Client: What is the target, and where does the binder sit?

Consultant: It is a helix-turn-helix domain protein from Burkholderia. The site is mostly helical, with many arginines and some hydrophobic patches.

Client: Here is the target sequence: MDCARGRFKPLLDHVRRNLGARHRVSDMAERACMSPRHFARAFQEETGLTPAKAVEKLRVEAARAALESGASSLQRVANECGFGDAENMRRSFVRLLDVPPSLLRAR

And here is the starting nanobody: EVQLVESGGGVVQPGGSLRLSCAASGFTVSDHPMYWYRQAAGIERELIASINPEGRKWYVDSVKGRFTISRDNSENTMYLQMNSLRAEDTGLYYCASDIFDDGSYDLDPTMYWGQGTLVTVSS

The predicted pose of the binder on its target:
């Protein structure tokens, strides 16, 4: 990766490909060629989000797509997208989208 | 340290009202999502209401129109106004919050819970 250019797109693409993995500020910072403190500040300045909120947003986007595409198990989607369990996913959906995941699957 | 303390539970007749409070310390209620959960005997805890930092509210269908979530930022307290109470509203009510600790190297939020306040709707 060219860490001196294209700041956070390659990092976010990596997160999208690895949503089920545990993500840490130190690992994200290393991929961006920054110290953790500098990374968190620069990330928020450029994206408008903390690293934690960005990861959550990407996980919700992927889970929404899976549910809209016909995935039948909330627990499986939650696991595959890195939420751990369906209740964690439900809270993230209510927080970000104002709807529970079950409504997206039903319609 | 983060603490959530519920109060306001009690015994009430069907059709009655109660107001639950959730006093928070260790964080600012307007900076984090806040939740009310309800647990009836023999049933899993159910998310019934939430309020986001920007003030957006959500309710499960079974309480919509009867319950109102709110907060008072000057007292760092969240409330649940419960009107038109029914026997099926009986249960233990918990407040909770997801707190993202940007100083943590793990990016998952930490979930904090109160100890619960009992609401009994009976004639």
């Amino acid at each position: 990766m060219d860490c001196a250019r294209g700041r956070f797109k390659p990092l976010l693409d990596h997160v999208r490909r690895n949503l089920g993995a545990r993500h840490r500020v130190s690992d994200m910072a290393e991929r961006a060629c920054m110290s953790p403190r500098h990374f968190a500040r620069a990330f928020q300045e450029e994206t408008g989000l903390t690293p934690a909120k960005a990861v959550e947003k990407l996980r919700v986007e992927a889970a929404r797509a899976a549910l809209e595409s016909g995935a039948s198990s909330l627990q499986r989607v939650a696991n595959e997208c890195g939420f751990g369990d369906a209740e964690n996913m439900r809270r993230s959906f209510v927080r970000l989208l104002d709807v529970p995941p079950s409504l997206l699957r039903a319609r | 340290e983060v603490q959530l303390v519920e109060s306001g539970g009690g015994v009430v007749q069907p059709g009655g009202s109660l107001r639950l409070s959730c006093a928070a310390s260790g964080f600012t209620v307007s900076d984090h999502p806040m939740y009310w959960y309800r647990q009836a005997a023999g049933i899993e805890r159910e998310l019934i209401a939430s309020i986001n930092p920007e003030g957006r509210k959500w309710y499960v269908d079974s309480v919509k129109g009867r319950f109102t979530i709110s907060r008072d930022n000057s007292e760092n307290t969240m409330y649940l106004q419960m009107n038109s109470l029914r026997a099926e509203d009986t249960g233990l009510y918990y407040c909770a919050s997801d707190i993202f600790d940007d100083g943590s190297y793990d990016l998952d939020p930490t979930m904090y819970w109160g100890q619960g306040t009992l609401v009994t709707v009976s004639s």

Consultant: Numbering runs sequentially along each chain, not by an antibody scheme. All structures and outcomes here are computed rather than measured.

Client: In CDR3, Leu107 lies against target His23, Arg24, Val25, Pro51 and Ala52, with a backbone hydrogen bond to His23. Where does L107I stand relative to the start in predicted binding?

Consultant: Ahead, so it becomes the current lead. Isoleucine loses that bond here but keeps those neighbours and adds target Met28 and Val55. Its branching probably fits this hydrophobic patch better.

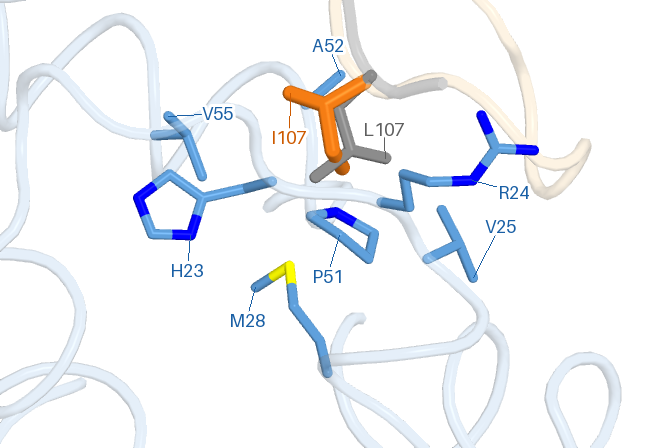
L107I, with the old side chain gray, the new one orange, and target residues including His23, Met28 and Val55 blue. Each close-up shows one of several predicted models, with close polar atoms joined by dashes; a bond that most other predictions lack is treated as absent in the text.

Client: Tyr35 in CDR1 rests on target Arg91 and hydrogen-bonds to Arg95. Tell me whether Y35F gains or loses predicted affinity.

Consultant: It loses a great deal, and no reliable complex emerges. Phenylalanine lacks only the hydroxyl, suggesting that the hydrogen bond matters.

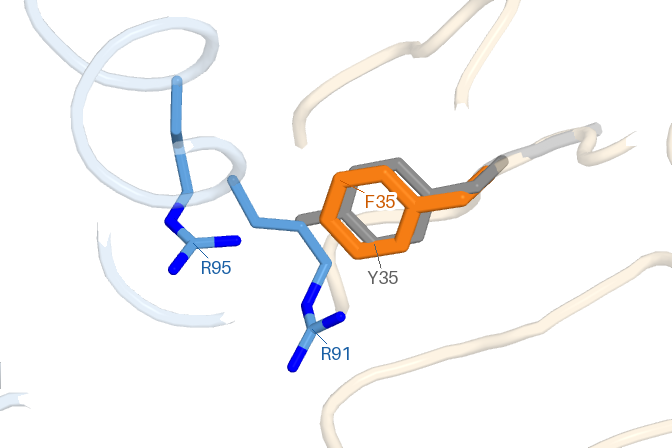
Y35F with target Arg91 and Arg95.

Client: Binder Asp98, in CDR3, forms salt bridges with target Arg91 and Arg95. Should I expect D98P to leave binding intact, or change it?

Consultant: Expect a change, much for the worse. The binder cannot be placed with confidence. Proline removes the charge and may also distort the loop.

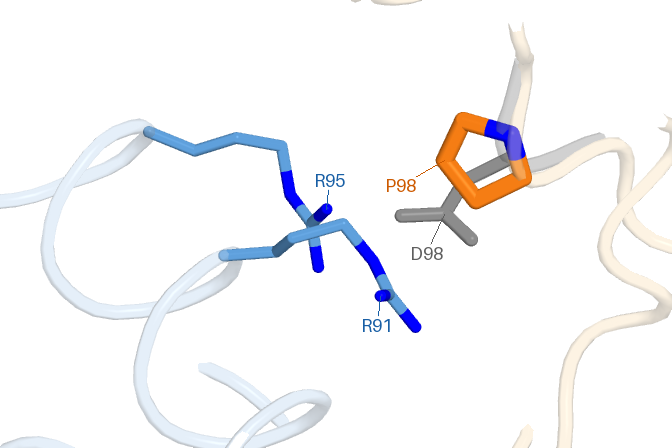
D98P with target Arg91 and Arg95.

Client: Arg56 in CDR2 pairs with target Asp98 and hydrogen-bonds to the target's Arg95 backbone, while Asp108 in CDR3 pairs with target Arg59. How does R56L/D108S change predicted affinity?

Consultant: It probably lowers it sharply, leaving no dependable binding geometry. Both mutations remove charge partners, so neither can be blamed alone.

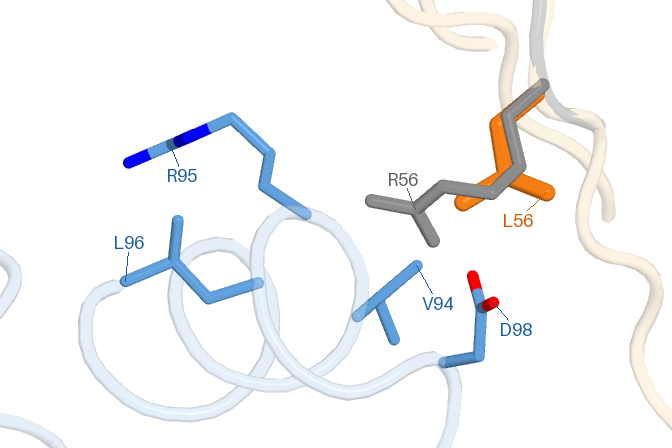
R56L with target Val94, Arg95, Leu96 and Asp98.

Client: Asn52 in CDR2 also hydrogen-bonds to the target's Arg95 backbone. Does N52D render the binder less effective in the predictions?

Consultant: Yes, less effective. Asp52 holds no lasting contact, although framework Leu47 now meets target Arg90. Aspartate presumably cannot replace the amide as a donor to a backbone carbonyl.

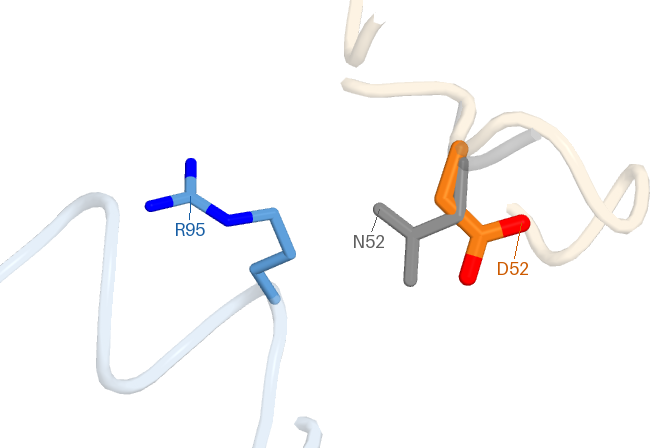
N52D with target Arg95.

Client: Met111 in CDR3 leans on target Arg91. Is it correct to say that M111P outperforms the current lead in predicted binding?

Consultant: It does, and it is carried forward. Pro111 only grazes target Asn88 and Arg91, but binder Tyr37, Leu47 and Trp58 gain packing against target Arg91, Arg90 and Pro100, respectively. Proline may shape the loop so that this face settles closer.

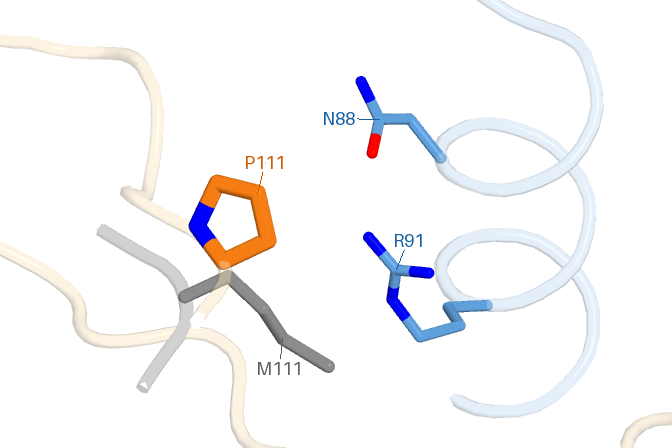
M111P with target Asn88 and Arg91.

Client: Binder Asp108 has that salt bridge to target Arg59. Where does the D108W mutant stand against the current lead?

Consultant: Behind it in predicted binding. Tryptophan reaches target Phe83 and Asn88, but the bridge goes, and binder Trp58 and Ile107 lose some packing. Bulk seems a poor substitute for charge here.

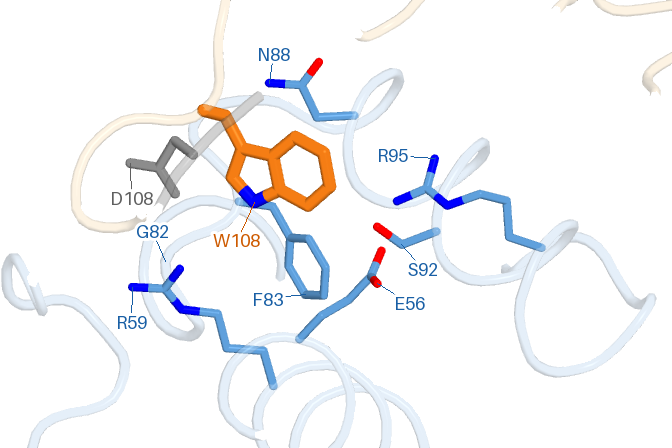
D108W with target Arg59, Phe83 and Asn88.

Client: Glu54 in CDR2 has no stable contact with the target. Does E54D gain or lose affinity?

Consultant: Neither; predicted affinity is about the same, and the current lead stays. The shorter acid finds no partner either, which probably explains the indifference.

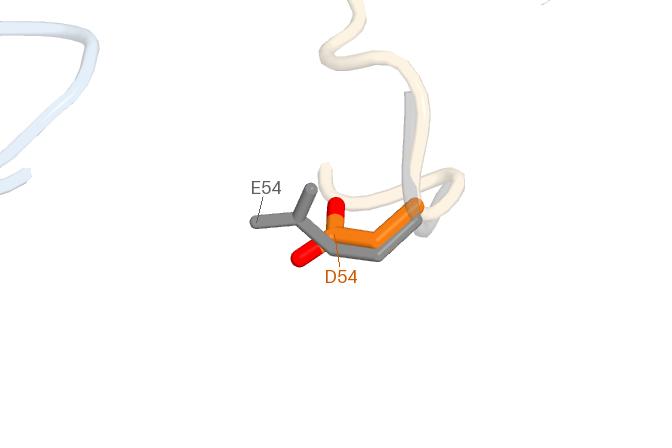
E54D, with no target residue close enough to show.

Client: Binder Asp98 bridges target Arg91 and Arg95, and binder Ile107 fills the patch around target Met28 and Val55. Should I expect D98E/I107L to leave binding intact?

Consultant: No, it is predicted to be far worse, with no trustworthy placement. Leucine is already the less favored residue at 107, and glutamate may be too long for the salt bridges, but this mutant cannot separate the effects.

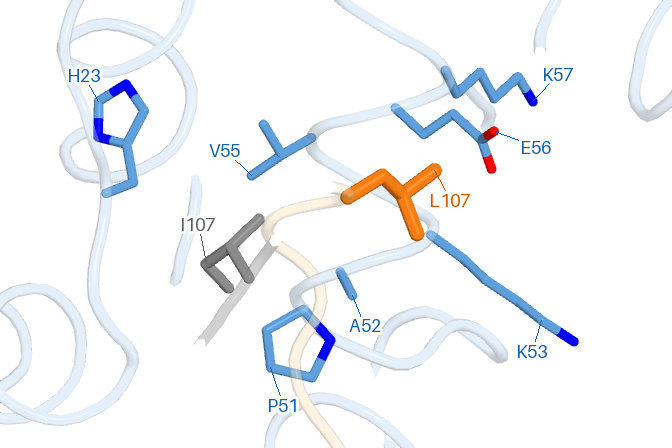
I107L with target His23, Pro51, Ala52 and Val55.

Client: Pro53 in CDR2 makes no persistent target contact. How does P53S change predicted affinity?

Consultant: It probably lowers it. Serine makes none either, and binder Ile107 loses touch with target Val25. The contacts do not really explain this; proline may help hold CDR2 in shape.

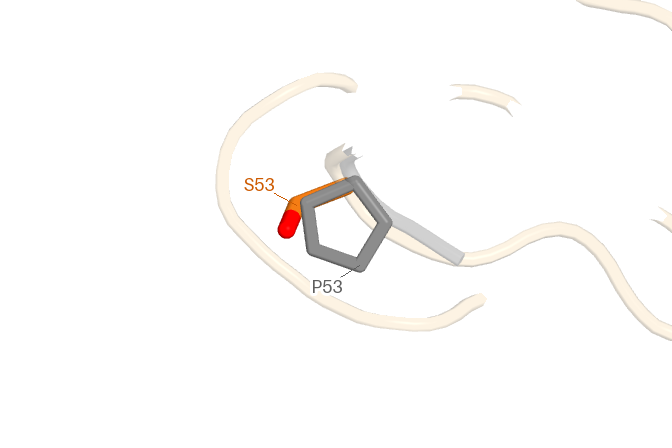
P53S, with no target residue near enough to draw.

Client: Binder Arg56 holds target Asp98 and the Arg95 backbone, while binder Ile107 occupies its hydrophobic patch. Does R56L/I107L make the binder less effective?

Consultant: Yes, far less by prediction, and the complex has no convincing arrangement. Both mutants containing R56L fare very badly, which points to the arginine, though neither isolates it.

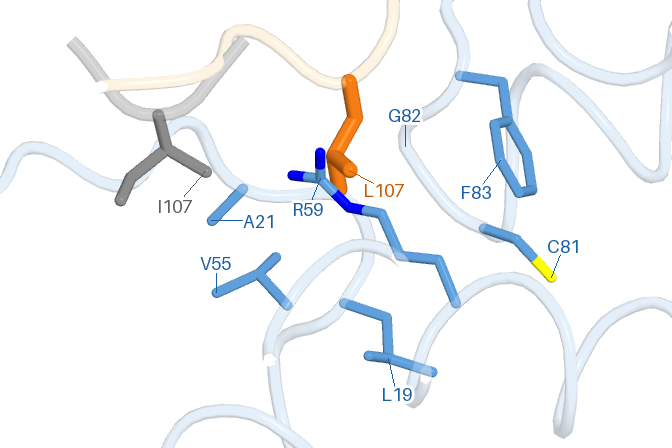
I107L with target Val55, Arg59 and Phe83.

Client: Binder Glu54 has no regular partner, and Tyr105 in CDR3 bonds backbone to backbone with target Val25. Is it correct that E54D/Y105D outperforms the current lead?

Consultant: Yes, in predicted binding, and both mutations are kept. Asp54 still has no partner. Asp105 retains the backbone bond, packs against target Arg24 and Ser26, and adds hydrogen bonds to the Val25 and Ser26 backbones and the Ser26 side chain. Binder Ile107 gives up target Arg24.

Since E54D alone is neutral, Y105D probably supplies the gain. A small carboxylate is well suited to accepting bonds from backbone amides and a serine hydroxyl.

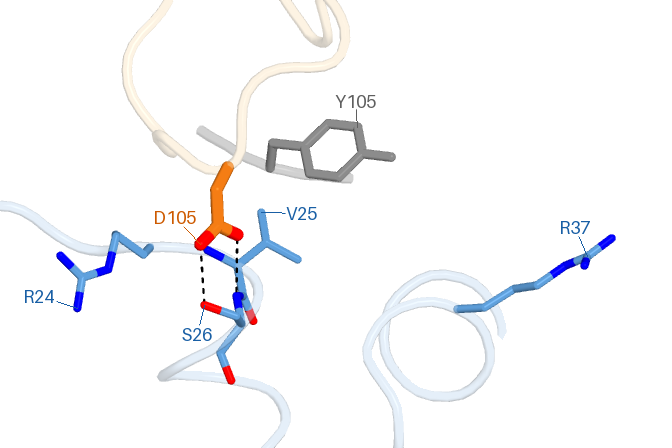
Y105D with target Arg24, Val25 and Ser26.

Client: Binder Asp98 still pairs with target Arg91 and Arg95. Where does D98Y stand relative to the current lead?

Consultant: Far behind in modelled binding. Tyrosine lies against target Arg91, but the salt bridges vanish, as does the bond from binder Tyr35 to target Arg95. Taken with the proline and glutamate mutants, this suggests a need for a short acid.

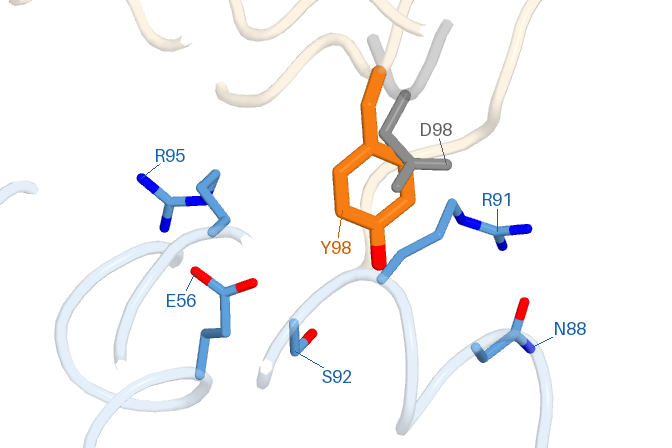
D98Y with target Asn88, Arg91 and Arg95.

Client: Asp106 in CDR3 forms a salt bridge with target Arg22. Tell me whether D106N gains or loses affinity.

Consultant: Neither; computed affinity is roughly unchanged, so the current lead keeps aspartate. Asparagine merely brushes target Arg22 and His23. That bridge apparently adds little, perhaps because water competes for it on a target loop.

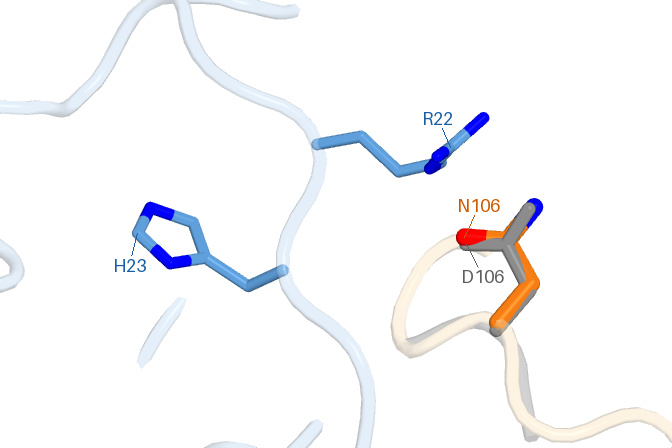
D106N with target Arg22 and His23.

Client: Phe100 in CDR3 rests on target Glu56 and Arg95. Binder Ile107 touches target His23, Met28, Pro51, Ala52 and Val55, and now has the backbone bond to His23. Should I expect F100Q/I107F to change binding?

Consultant: Expect a change for the worse. Gln100 touches and hydrogen-bonds to target Arg95, but Phe107 only skims target Ala52, and binder Asp108 loses its bridge to target Arg59. The ring may be too large for the patch, though either mutation could contribute.

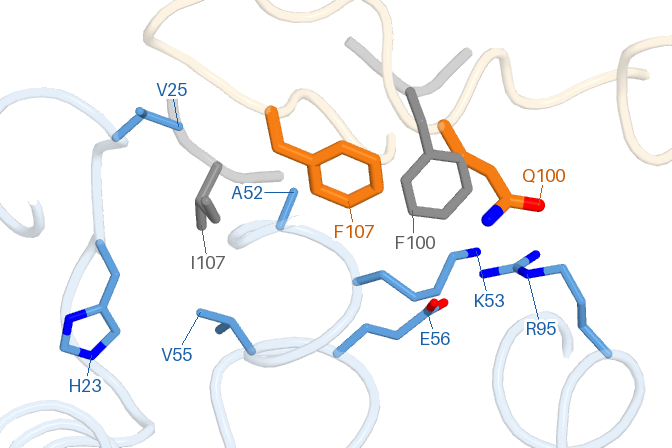
F100Q/I107F with target His23, Ala52, Glu56 and Arg95.

Client: Trp58 in CDR2 covers target Val94, Asp98 and Pro100. How does W58V change predicted affinity?

Consultant: It probably lowers it. Valine keeps target Val94 and Asp98 but misses Pro100, so the broad ring seems useful for spanning this surface.

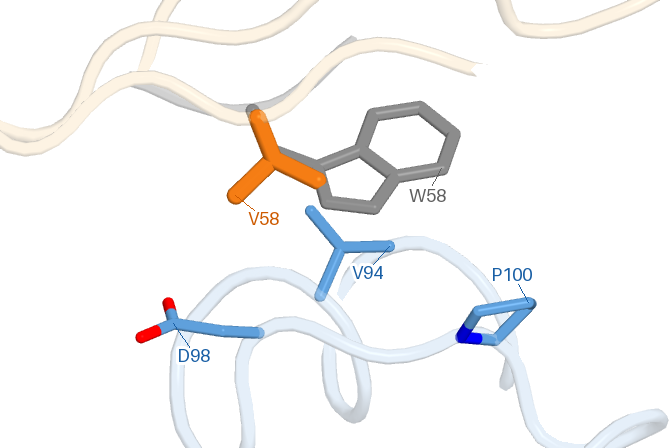
W58V with target Val94, Asp98 and Pro100.

Client: Which design is best overall?

Consultant: The one carrying E54D/Y105D/L107I/M111P. It is predicted to bind far better than the start, with a confidently modelled interface. Its sequence is: EVQLVESGGGVVQPGGSLRLSCAASGFTVSDHPMYWYRQAAGIERELIASINPDGRKWYVDSVKGRFTISRDNSENTMYLQMNSLRAEDTGLYYCASDIFDDGSDDIDPTPYWGQGTLVTVSS

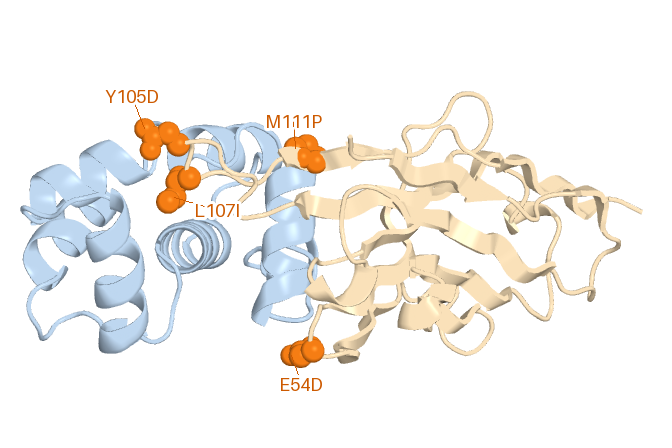
The final complex, with the target pale blue, the binder pale orange and side chains that differ from the start as orange spheres.

Client: What does this target want from a binder?

Consultant: The predictions favor a polar network around target Arg91 and Arg95: a short acid at binder 98, a tyrosine hydroxyl at 35 and an amide donor at 52. Nearby they favor tryptophan at binder 58 and, less certainly, arginine at 56 facing target Asp98. Framework Tyr37 also bonds to target Glu87 and Arg91, though no mutant tests it.

Along CDR3, they favor aspartate at 105 for target Val25 and Ser26, isoleucine at 107 for the hydrophobic patch, aspartate at 108 for target Arg59, and proline at 111. Binder Pro53 is also preferred despite lacking direct contact, while positions 54 and 106 tolerate conservative mutations. The predictions argue against replacing the acids at binder 98 and 108 with aromatics, removing the donors that face target Arg95, shrinking binder Trp58 and, tentatively, putting a ring at binder 107.